Mutating a minibinder against an XRE family transcriptional regulator

The target is an XRE family transcriptional regulator from Adlercreutzia.

Target sequence: MPRIGETGEFYRPVIDDAVLAYTAVHRINMDDFARDVMGMAPGTFSAKRRGLREFSLGETAKLARITGFSLDEAVCLGDGGAA

Starting binder: SERAFREMVRRRFEEAGLPASARILAESVTLDDLRRLKRDLESDLEEARRDGSIPPSEVAQWRRGLRAAREIIREVEAA

This is the structural model for those sequences.
């Protein structure tokens, strides 16, 4: 079983879904979200969004708080994933 | 009305398997916001065609969101 926070495959789809919706309704672009909301360089955020690097547990918790996605929901969705 | 539109968006995104988007969009999405989301998804999918390192599950998710956004926009514009 993948550990929470170490498997971007389980969280990244939910994170990306939430972030795309959040940025659309708050009318901010992804670079501004990275800098102003997440406090990270846009290139770093882009790499994490694309799965080249993983979001830390703290970053994931912050994203959950801001966008309202559920960590339990993300784990349940990942459990149903295809091999 | 704006409330009915937001409820339609919520329902369609839930049906697409995008519960986070459904909740977030339903709070305040406008048609213009949805058009912007559509364009962002189109751009992401175009880039994914060029960048083979994007996980297939994420690409599939983007396609479901794009389809949902397109269907809603088409429905509203036909009314």
């Amino acid at each position: 079983m993948p550990r929470i926070g170490e498997t971007g495959e389980f969280y990244r789809p939910v994170i990306d879904d939430a972030v795309l919706a959040y940025t659309a309704v708050h009318r901010i672009n992804m670079d501004d979200f990275a800098r102003d909301v997440m406090g990270m360089a846009p290139g770093t955020f882009s790499a994490k969004r694309r799965g080249l690097r993983e979001f830390s547990l703290g970053e994931t918790a912050k994203l959950a708080r801001i966008t309202g996605f559920s960590l339990d929901e993300a784990v349940c969705l990942g459990d149903g994933g295809a091999a | 009305s704006e409330r009915a539109f937001r409820e339609m968006v919520r329902r369609r995104f839930e049906e697409a398997g995008l519960p986070a988007s459904a909740r977030i969009l339903a709070e305040s999405v406008t048609l213009d916001d949805l058009r912007r989301l559509k364009r962002d998804l189109e751009s992401d999918l175009e880039e994914a065609r060029r960048d083979g390192s994007i996980p297939p599950s994420e690409v599939a998710q983007w396609r479901r969101g794009l389809r949902a956004a397109r269907e809603i926009i088409r429905e509203v514009e036909a009314a």

Every structure and binding outcome here is computed, and nothing has been measured.

Q: Is A60G predicted to make this binder a weaker binder of the target?

A: Yes, weaker, so the starting design remains the incumbent, the best so far. Neither Ala60 nor Gly60, in binder helix 4, keeps hold of the target. The contacts do not explain the loss, though glycine's flexibility may destabilize the helix.

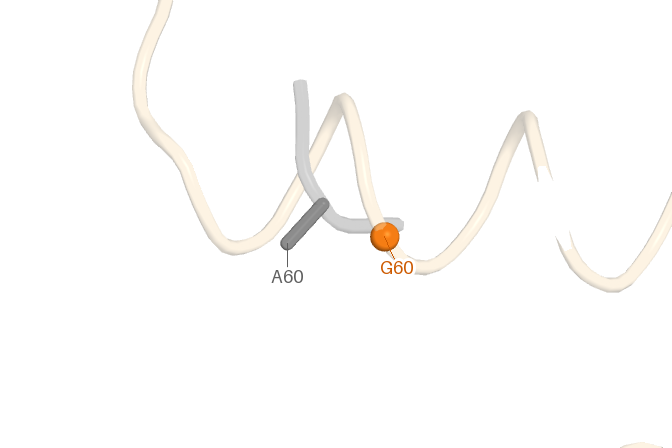
A60G, with no target residue near enough to draw; close-ups show old side chains in gray, new ones in orange and target residues in blue. Dashes in these pictures mark polar contacts in a single prediction; the text goes by what most predictions agree on, which may be fewer bonds.

Q: What's the predicted binding verdict on L18K+S57Q+W62K?

A: Favorable: stronger binding, and a new incumbent. Binder loop residue Lys18 adds a salt bridge to target Asp17, which leucine only touched. In helix 4, Lys62 replaces tryptophan's hydrogen bond to target Asp16 with a salt bridge, despite the target's positive Arg49 nearby. Binder position 57 makes no lasting contact either way. Charge pairing plausibly helps, but no single mutation can be credited.

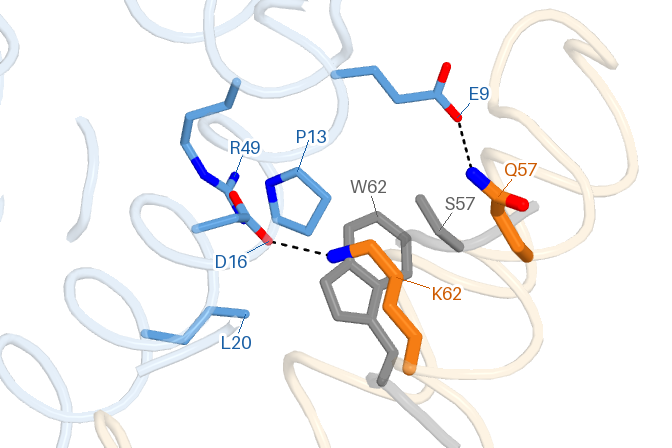
W62K and S57Q with target Glu9, Pro13, Asp16, Leu20 and Arg49.

Q: What does I24V do to the modelled strength of the complex?

A: Nothing notable, and the incumbent stays. Ile24, in binder helix 2, nestles against target Ala18, Ala21, Tyr22 and Thr67. The shorter valine loses Thr67 but keeps the rest, apparently enough for this largely nonpolar patch.

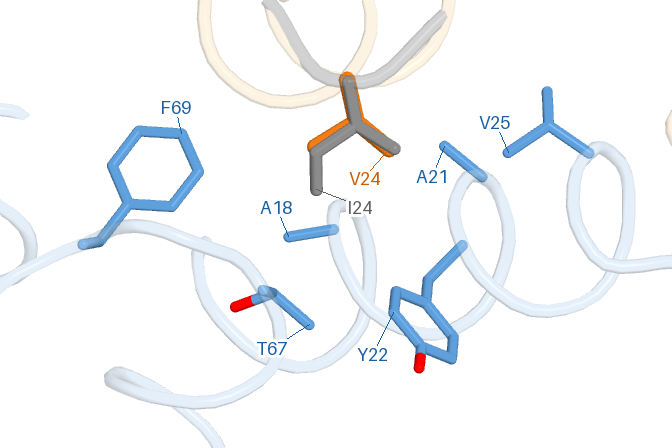
I24V with target Ala18, Ala21, Tyr22, Val25, Thr67 and Phe69.

Q: What is the expected impact of I24H+R36L+D44E on binding strength?

A: It decreases sharply, and the variant is dropped. Histidine brings a polar ring to the patch that binder Ile24 covered. In helix 3, leucine cannot repeat Arg36's hydrogen bond to the backbone of target Ala24, and glutamate lengthens the side chain that paired with target Arg49. No reliable complex is predicted, so the cause stays open.

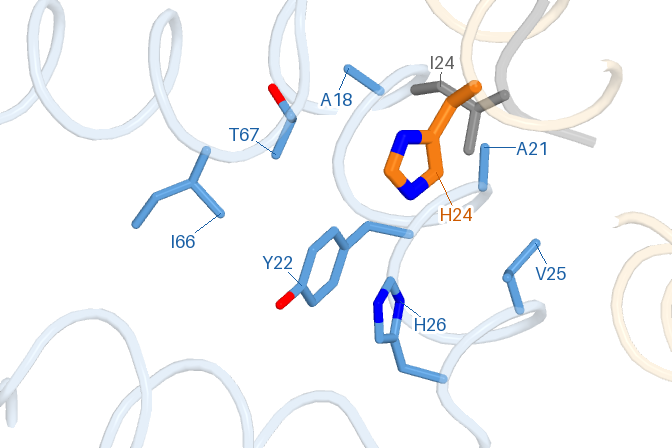
I24H with target Ala18, Ala21, Tyr22, Val25 and Thr67.

Q: Is L37Q predicted to weaken binding?

A: Yes, and the incumbent holds. Leu37, in binder helix 3, rests against target Leu20, whereas glutamine touches target Ala24 instead. Binder Arg36 also loses its hydrogen bond to that alanine's backbone. A polar amide is probably a poor substitute in a leucine-to-leucine contact.

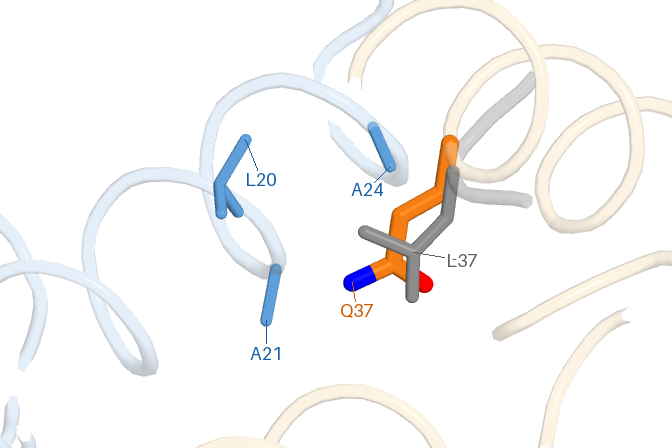
L37Q with target Leu20, Ala21 and Ala24.

Q: What's the computed binding verdict on E58F?

A: Favorable: stronger binding, and the variant becomes the incumbent. Glu58, in binder helix 4, formed a salt bridge with target Arg12 and touched Pro13. Phenylalanine instead lies against target Tyr11 and Arg50, while binder Gln61 gains contact with target Asp17. Burying a ring against tyrosine and arginine seems to be worth more here than the ion pair.

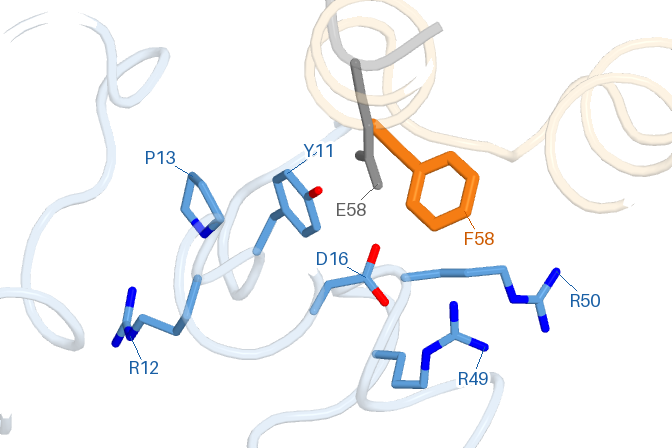
E58F with target Tyr11, Arg12, Pro13, Asp16, Arg49 and Arg50.

Q: What does K18L+S21L+I24V do to the predicted strength of the complex?

A: Nothing notable, so none of these is kept. Binder Leu18 gives up the salt bridge to target Asp17. In helix 2, Leu21 trades serine's hydrogen bond to that residue's backbone for contact with target Asp17 and Ala21, and Val24 again misses target Thr67. The lost interactions may be minor, or offset by the new packing.

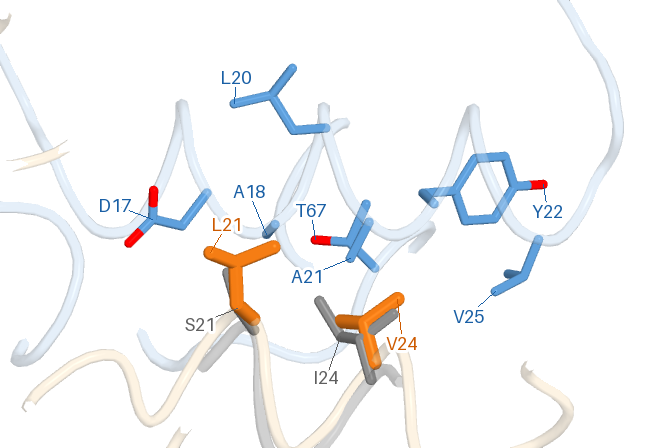
I24V and S21L with target Asp17, Ala18, Leu20, Ala21, Tyr22 and Thr67.

Q: What is the modelled impact of K18N on binding strength?

A: It is essentially unaffected, and the incumbent stays. Binder Asn18 still touches target Asp17 but cannot form lysine's salt bridge. That bridge looks dispensable, perhaps because water weakens surface ion pairs, or because binder Ser21 compensates with a backbone hydrogen bond to the same aspartate.

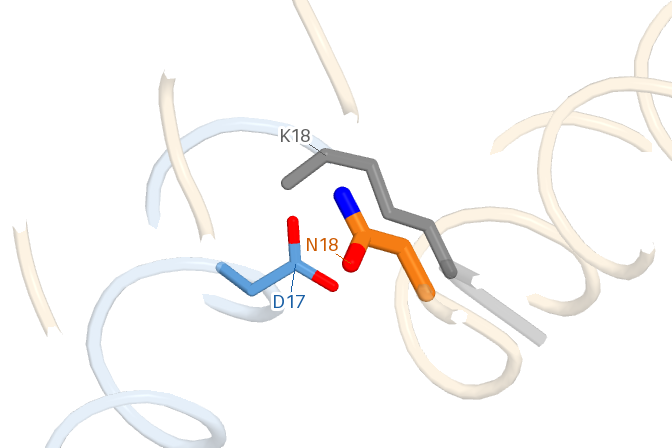
K18N with target Asp17.

Q: Is G17F expected to make this a weaker binder?

A: Yes, weaker, and it is set aside. Binder loop residue Gly17 only grazed target Gly80 and Gly81. Phenylalanine reaches target Asp17 and Leu20, but the binder moves, breaking the salt bridges from its Lys18 to target Asp17 and its Arg23 to target Glu73. The loop may need glycine's small size or backbone freedom.

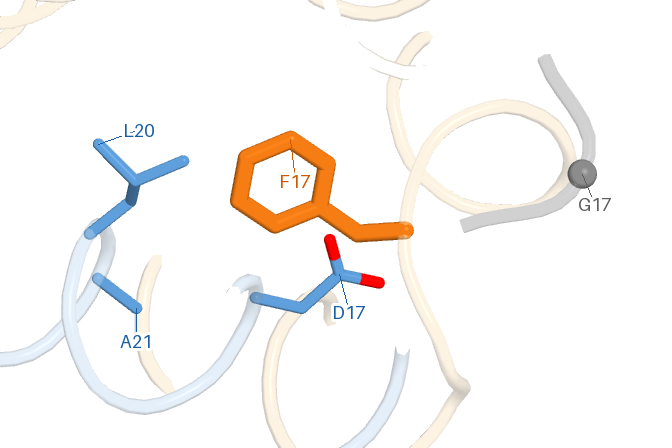
G17F with target Asp17, Leu20 and Ala21, the old binder overlaid on the new pose.

Q: What's the predicted binding verdict on R23N+L37R+D51S?

A: Unfavorable: much weaker binding, so the incumbent stands. The mutations remove the charges that paired binder Arg23 with target Glu73 and binder Asp51 with target Arg50. They also put a charge where binder Leu37 met target Leu20. Any of these could hurt, and without a trustworthy modelled complex they cannot be separated.

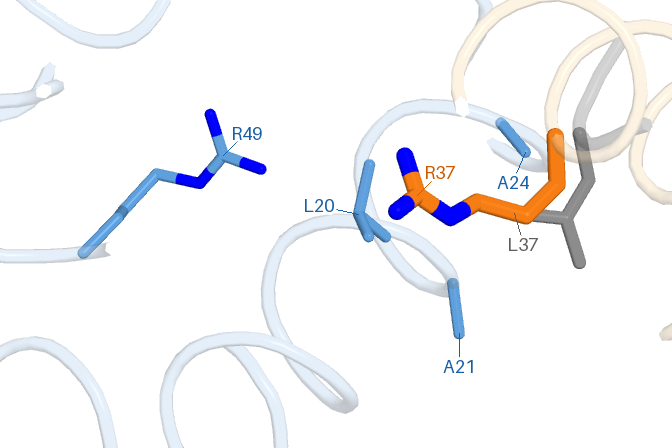
L37R with target Leu20, Ala21, Ala24 and Arg49, the variant overlaid on the earlier design's pose.

Q: What does S21P+R36K+D40Y do to the computed strength of the complex?

A: It weakens it, and the variant is dropped. Binder Pro21 touches target Asp17 without serine's hydrogen bond, and Lys36 loses arginine's contacts with target Ala24 and Arg27. Binder Tyr40 meets target Leu20 more fully than aspartate did, apparently without making up the difference. Proline may also strain helix 2, but the culprit is not isolated.

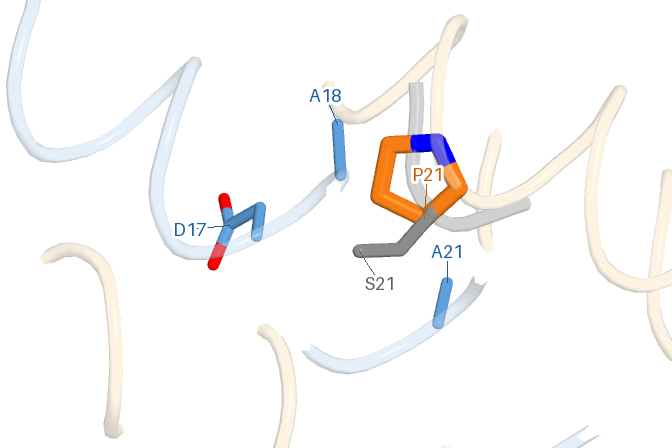
S21P with target Asp17, Ala18 and Ala21.

Q: What is the predicted impact of A20V+R36L+P55F on binding strength?

A: It increases, giving a new incumbent. In binder helix 2, Val20 settles against target Val14, Ala18 and Phe69, a patch alanine hardly reached. Binder Leu36 sacrifices the hydrogen bond to target Ala24 but still touches target Arg27, now without charge repulsion. In the loop before helix 4, Phe55 keeps proline's contacts with target Thr7 and Gly8 and exchanges Arg50 for Tyr11. Added nonpolar contact and reduced repulsion may both help, though their shares are unknown.

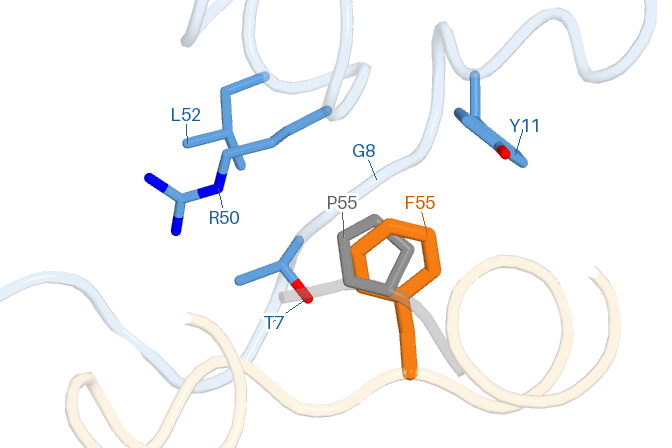
P55F with target Thr7, Gly8, Tyr11, Arg50 and Leu52.

Q: Is L25E predicted to weaken binding?

A: Yes, greatly, so leucine stays. Leu25, in binder helix 2, sits against target Ala21. Glutamate finds no stable partner, and the binder docks differently. A carboxylate is costly to strip of water, and alanine's methyl group offers nothing in return, which may explain the loss.

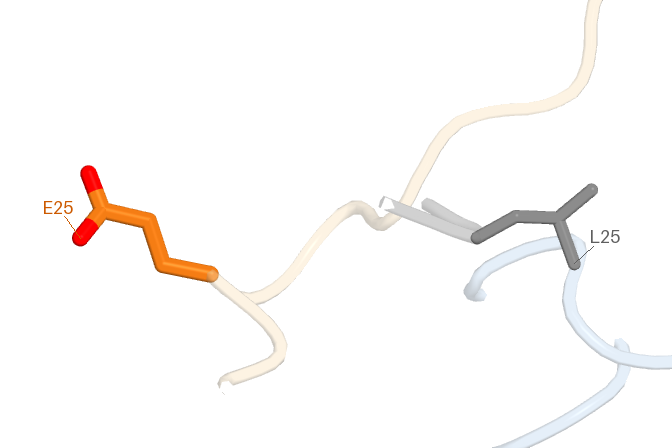
L25E, the old binder overlaid on the new pose, with no target residue near enough to draw.

Q: What's the modelled binding verdict on K18R+F55E+K62T?

A: Unfavorable: much weaker binding, and the incumbent holds. Binder Arg18 preserves the salt bridge to target Asp17, but Thr62 loses the one to target Asp16. Binder Glu55 abandons the ring's contacts with target Thr7, Gly8 and Tyr11, pairing with Arg12 while approaching the negative Glu9. The binder also slides. Positions 55 and 62 are the likelier causes, though neither is tested alone.

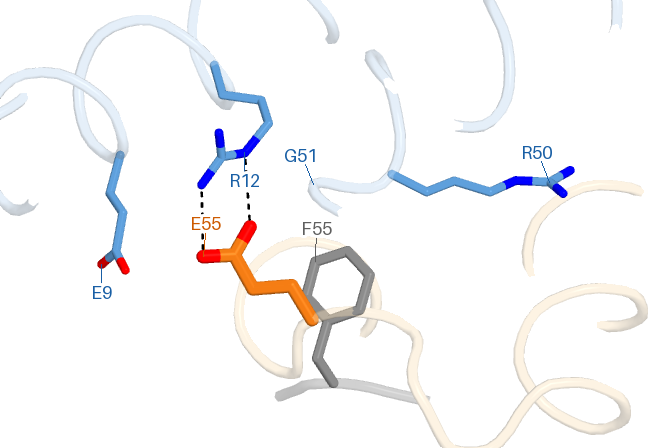
F55E with target Glu9, Arg12, Arg50 and Gly51, the old binder overlaid on the new pose.

Q: What does D44Y do to the expected strength of the complex?

A: It weakens it greatly, and aspartate is retained. Asp44, in binder helix 3, forms a salt bridge with target Arg49, despite lying near target Asp16. Tyrosine loses that bridge and only brushes target Asp16 and Arg50, while binder Gln57 lets go of target Tyr11 and Pro13. The site seems to suit a compact acid better than a bulky ring.

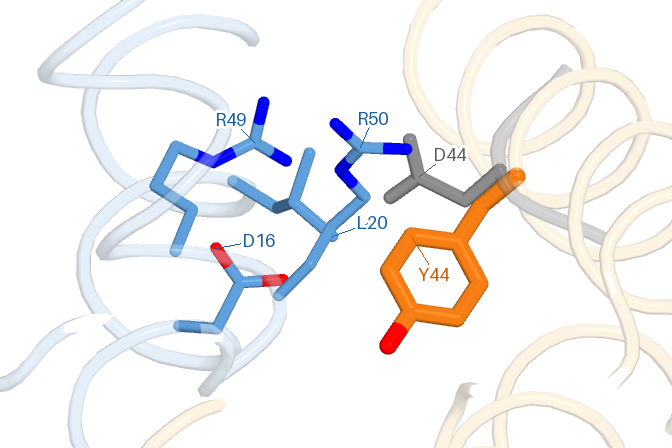
D44Y with target Asp16, Leu20, Arg49 and Arg50.

Q: What is the computed impact of I24L on binding strength?

A: There is no real change, so the incumbent keeps isoleucine. Binder Leu24 still meets target Ala18 but exchanges Ala21 and Thr67 for Gly68. As with valine, aliphatic character appears to matter more than exact shape.

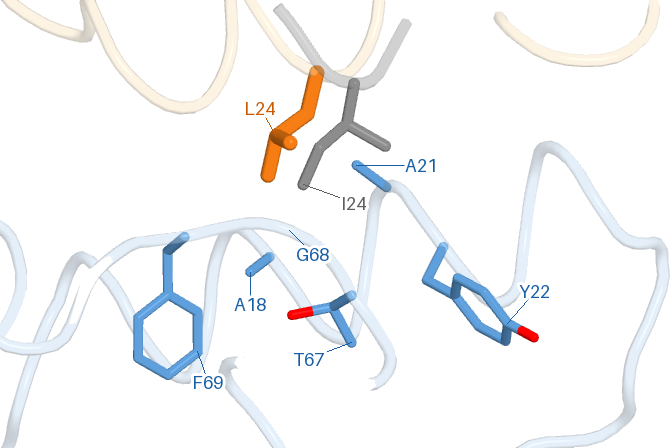
I24L with target Ala18, Ala21, Tyr22, Thr67, Gly68 and Phe69.

Q: Is K18L+F55P+Q57S predicted to make this a weaker binder?

A: Yes, weaker, and these reversions to the starting residues are not kept. Binder Leu18 loses the bridge to target Asp17, and Pro55 loses the contacts with target Thr7, Gly8 and Tyr11. Binder Gln57 had come to touch target Tyr11 and Pro13 and hydrogen-bond to the Leu77 backbone, whereas serine only skims Pro13. Binder Phe58 also leaves target Tyr11. Since removing Lys18 was tolerated earlier, lost contact around that tyrosine is the likelier explanation.

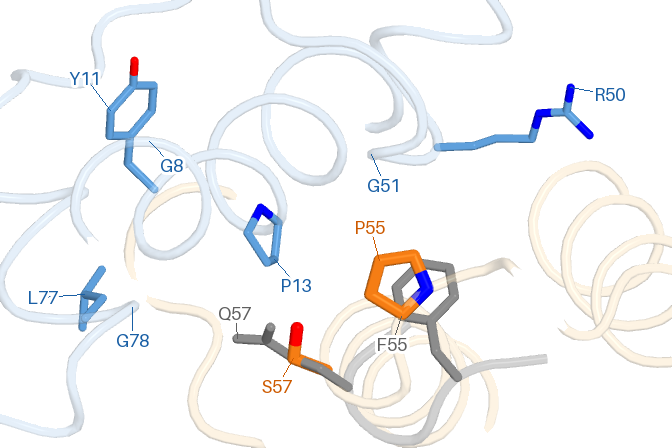
F55P and Q57S with target Gly8, Tyr11, Pro13, Arg50 and Leu77.

The best design overall carries L18K+A20V+R36L+P55F+S57Q+E58F+W62K. It is predicted to bind far better than the starting binder, through a confidently modelled interface.

Final binder: SERAFREMVRRRFEEAGKPVSARILAESVTLDDLRLLKRDLESDLEEARRDGSIFPQFVAQKRRGLRAAREIIREVEAA

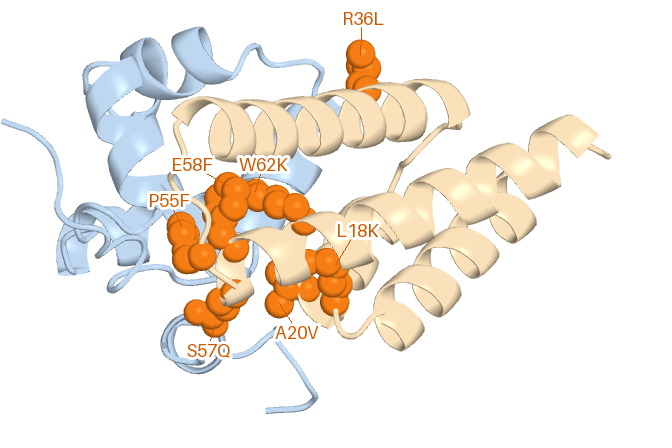
The final complex, with the target in pale blue, the binder in pale orange and side chains that differ from the start as orange spheres.

The predictions favor nonpolar side chains along the target helix bearing Ala18, Leu20 and Ala21. That means leucine at binder positions 25 and 37, and isoleucine, valine or leucine at 24. They also favor an aromatic ring at binder position 58, against target Tyr11 and Arg50. Binder Val20, Leu36, Phe55 and Gln57 fit the modelled interface well, but their support comes only from combined mutations.

Among charges, the clearest predicted preference is binder Asp44 opposite target Arg49. Binder Arg23, Asp51 and Lys62 pair with target Glu73, Arg50 and Asp16, respectively, and seem worth keeping, although none was changed alone. Binder position 18 is more forgiving. The predictions argue against polar or charged replacements for the binder's interface leucines, bulky rings at its positions 17 and 44, and glycine at position 60 in helix 4.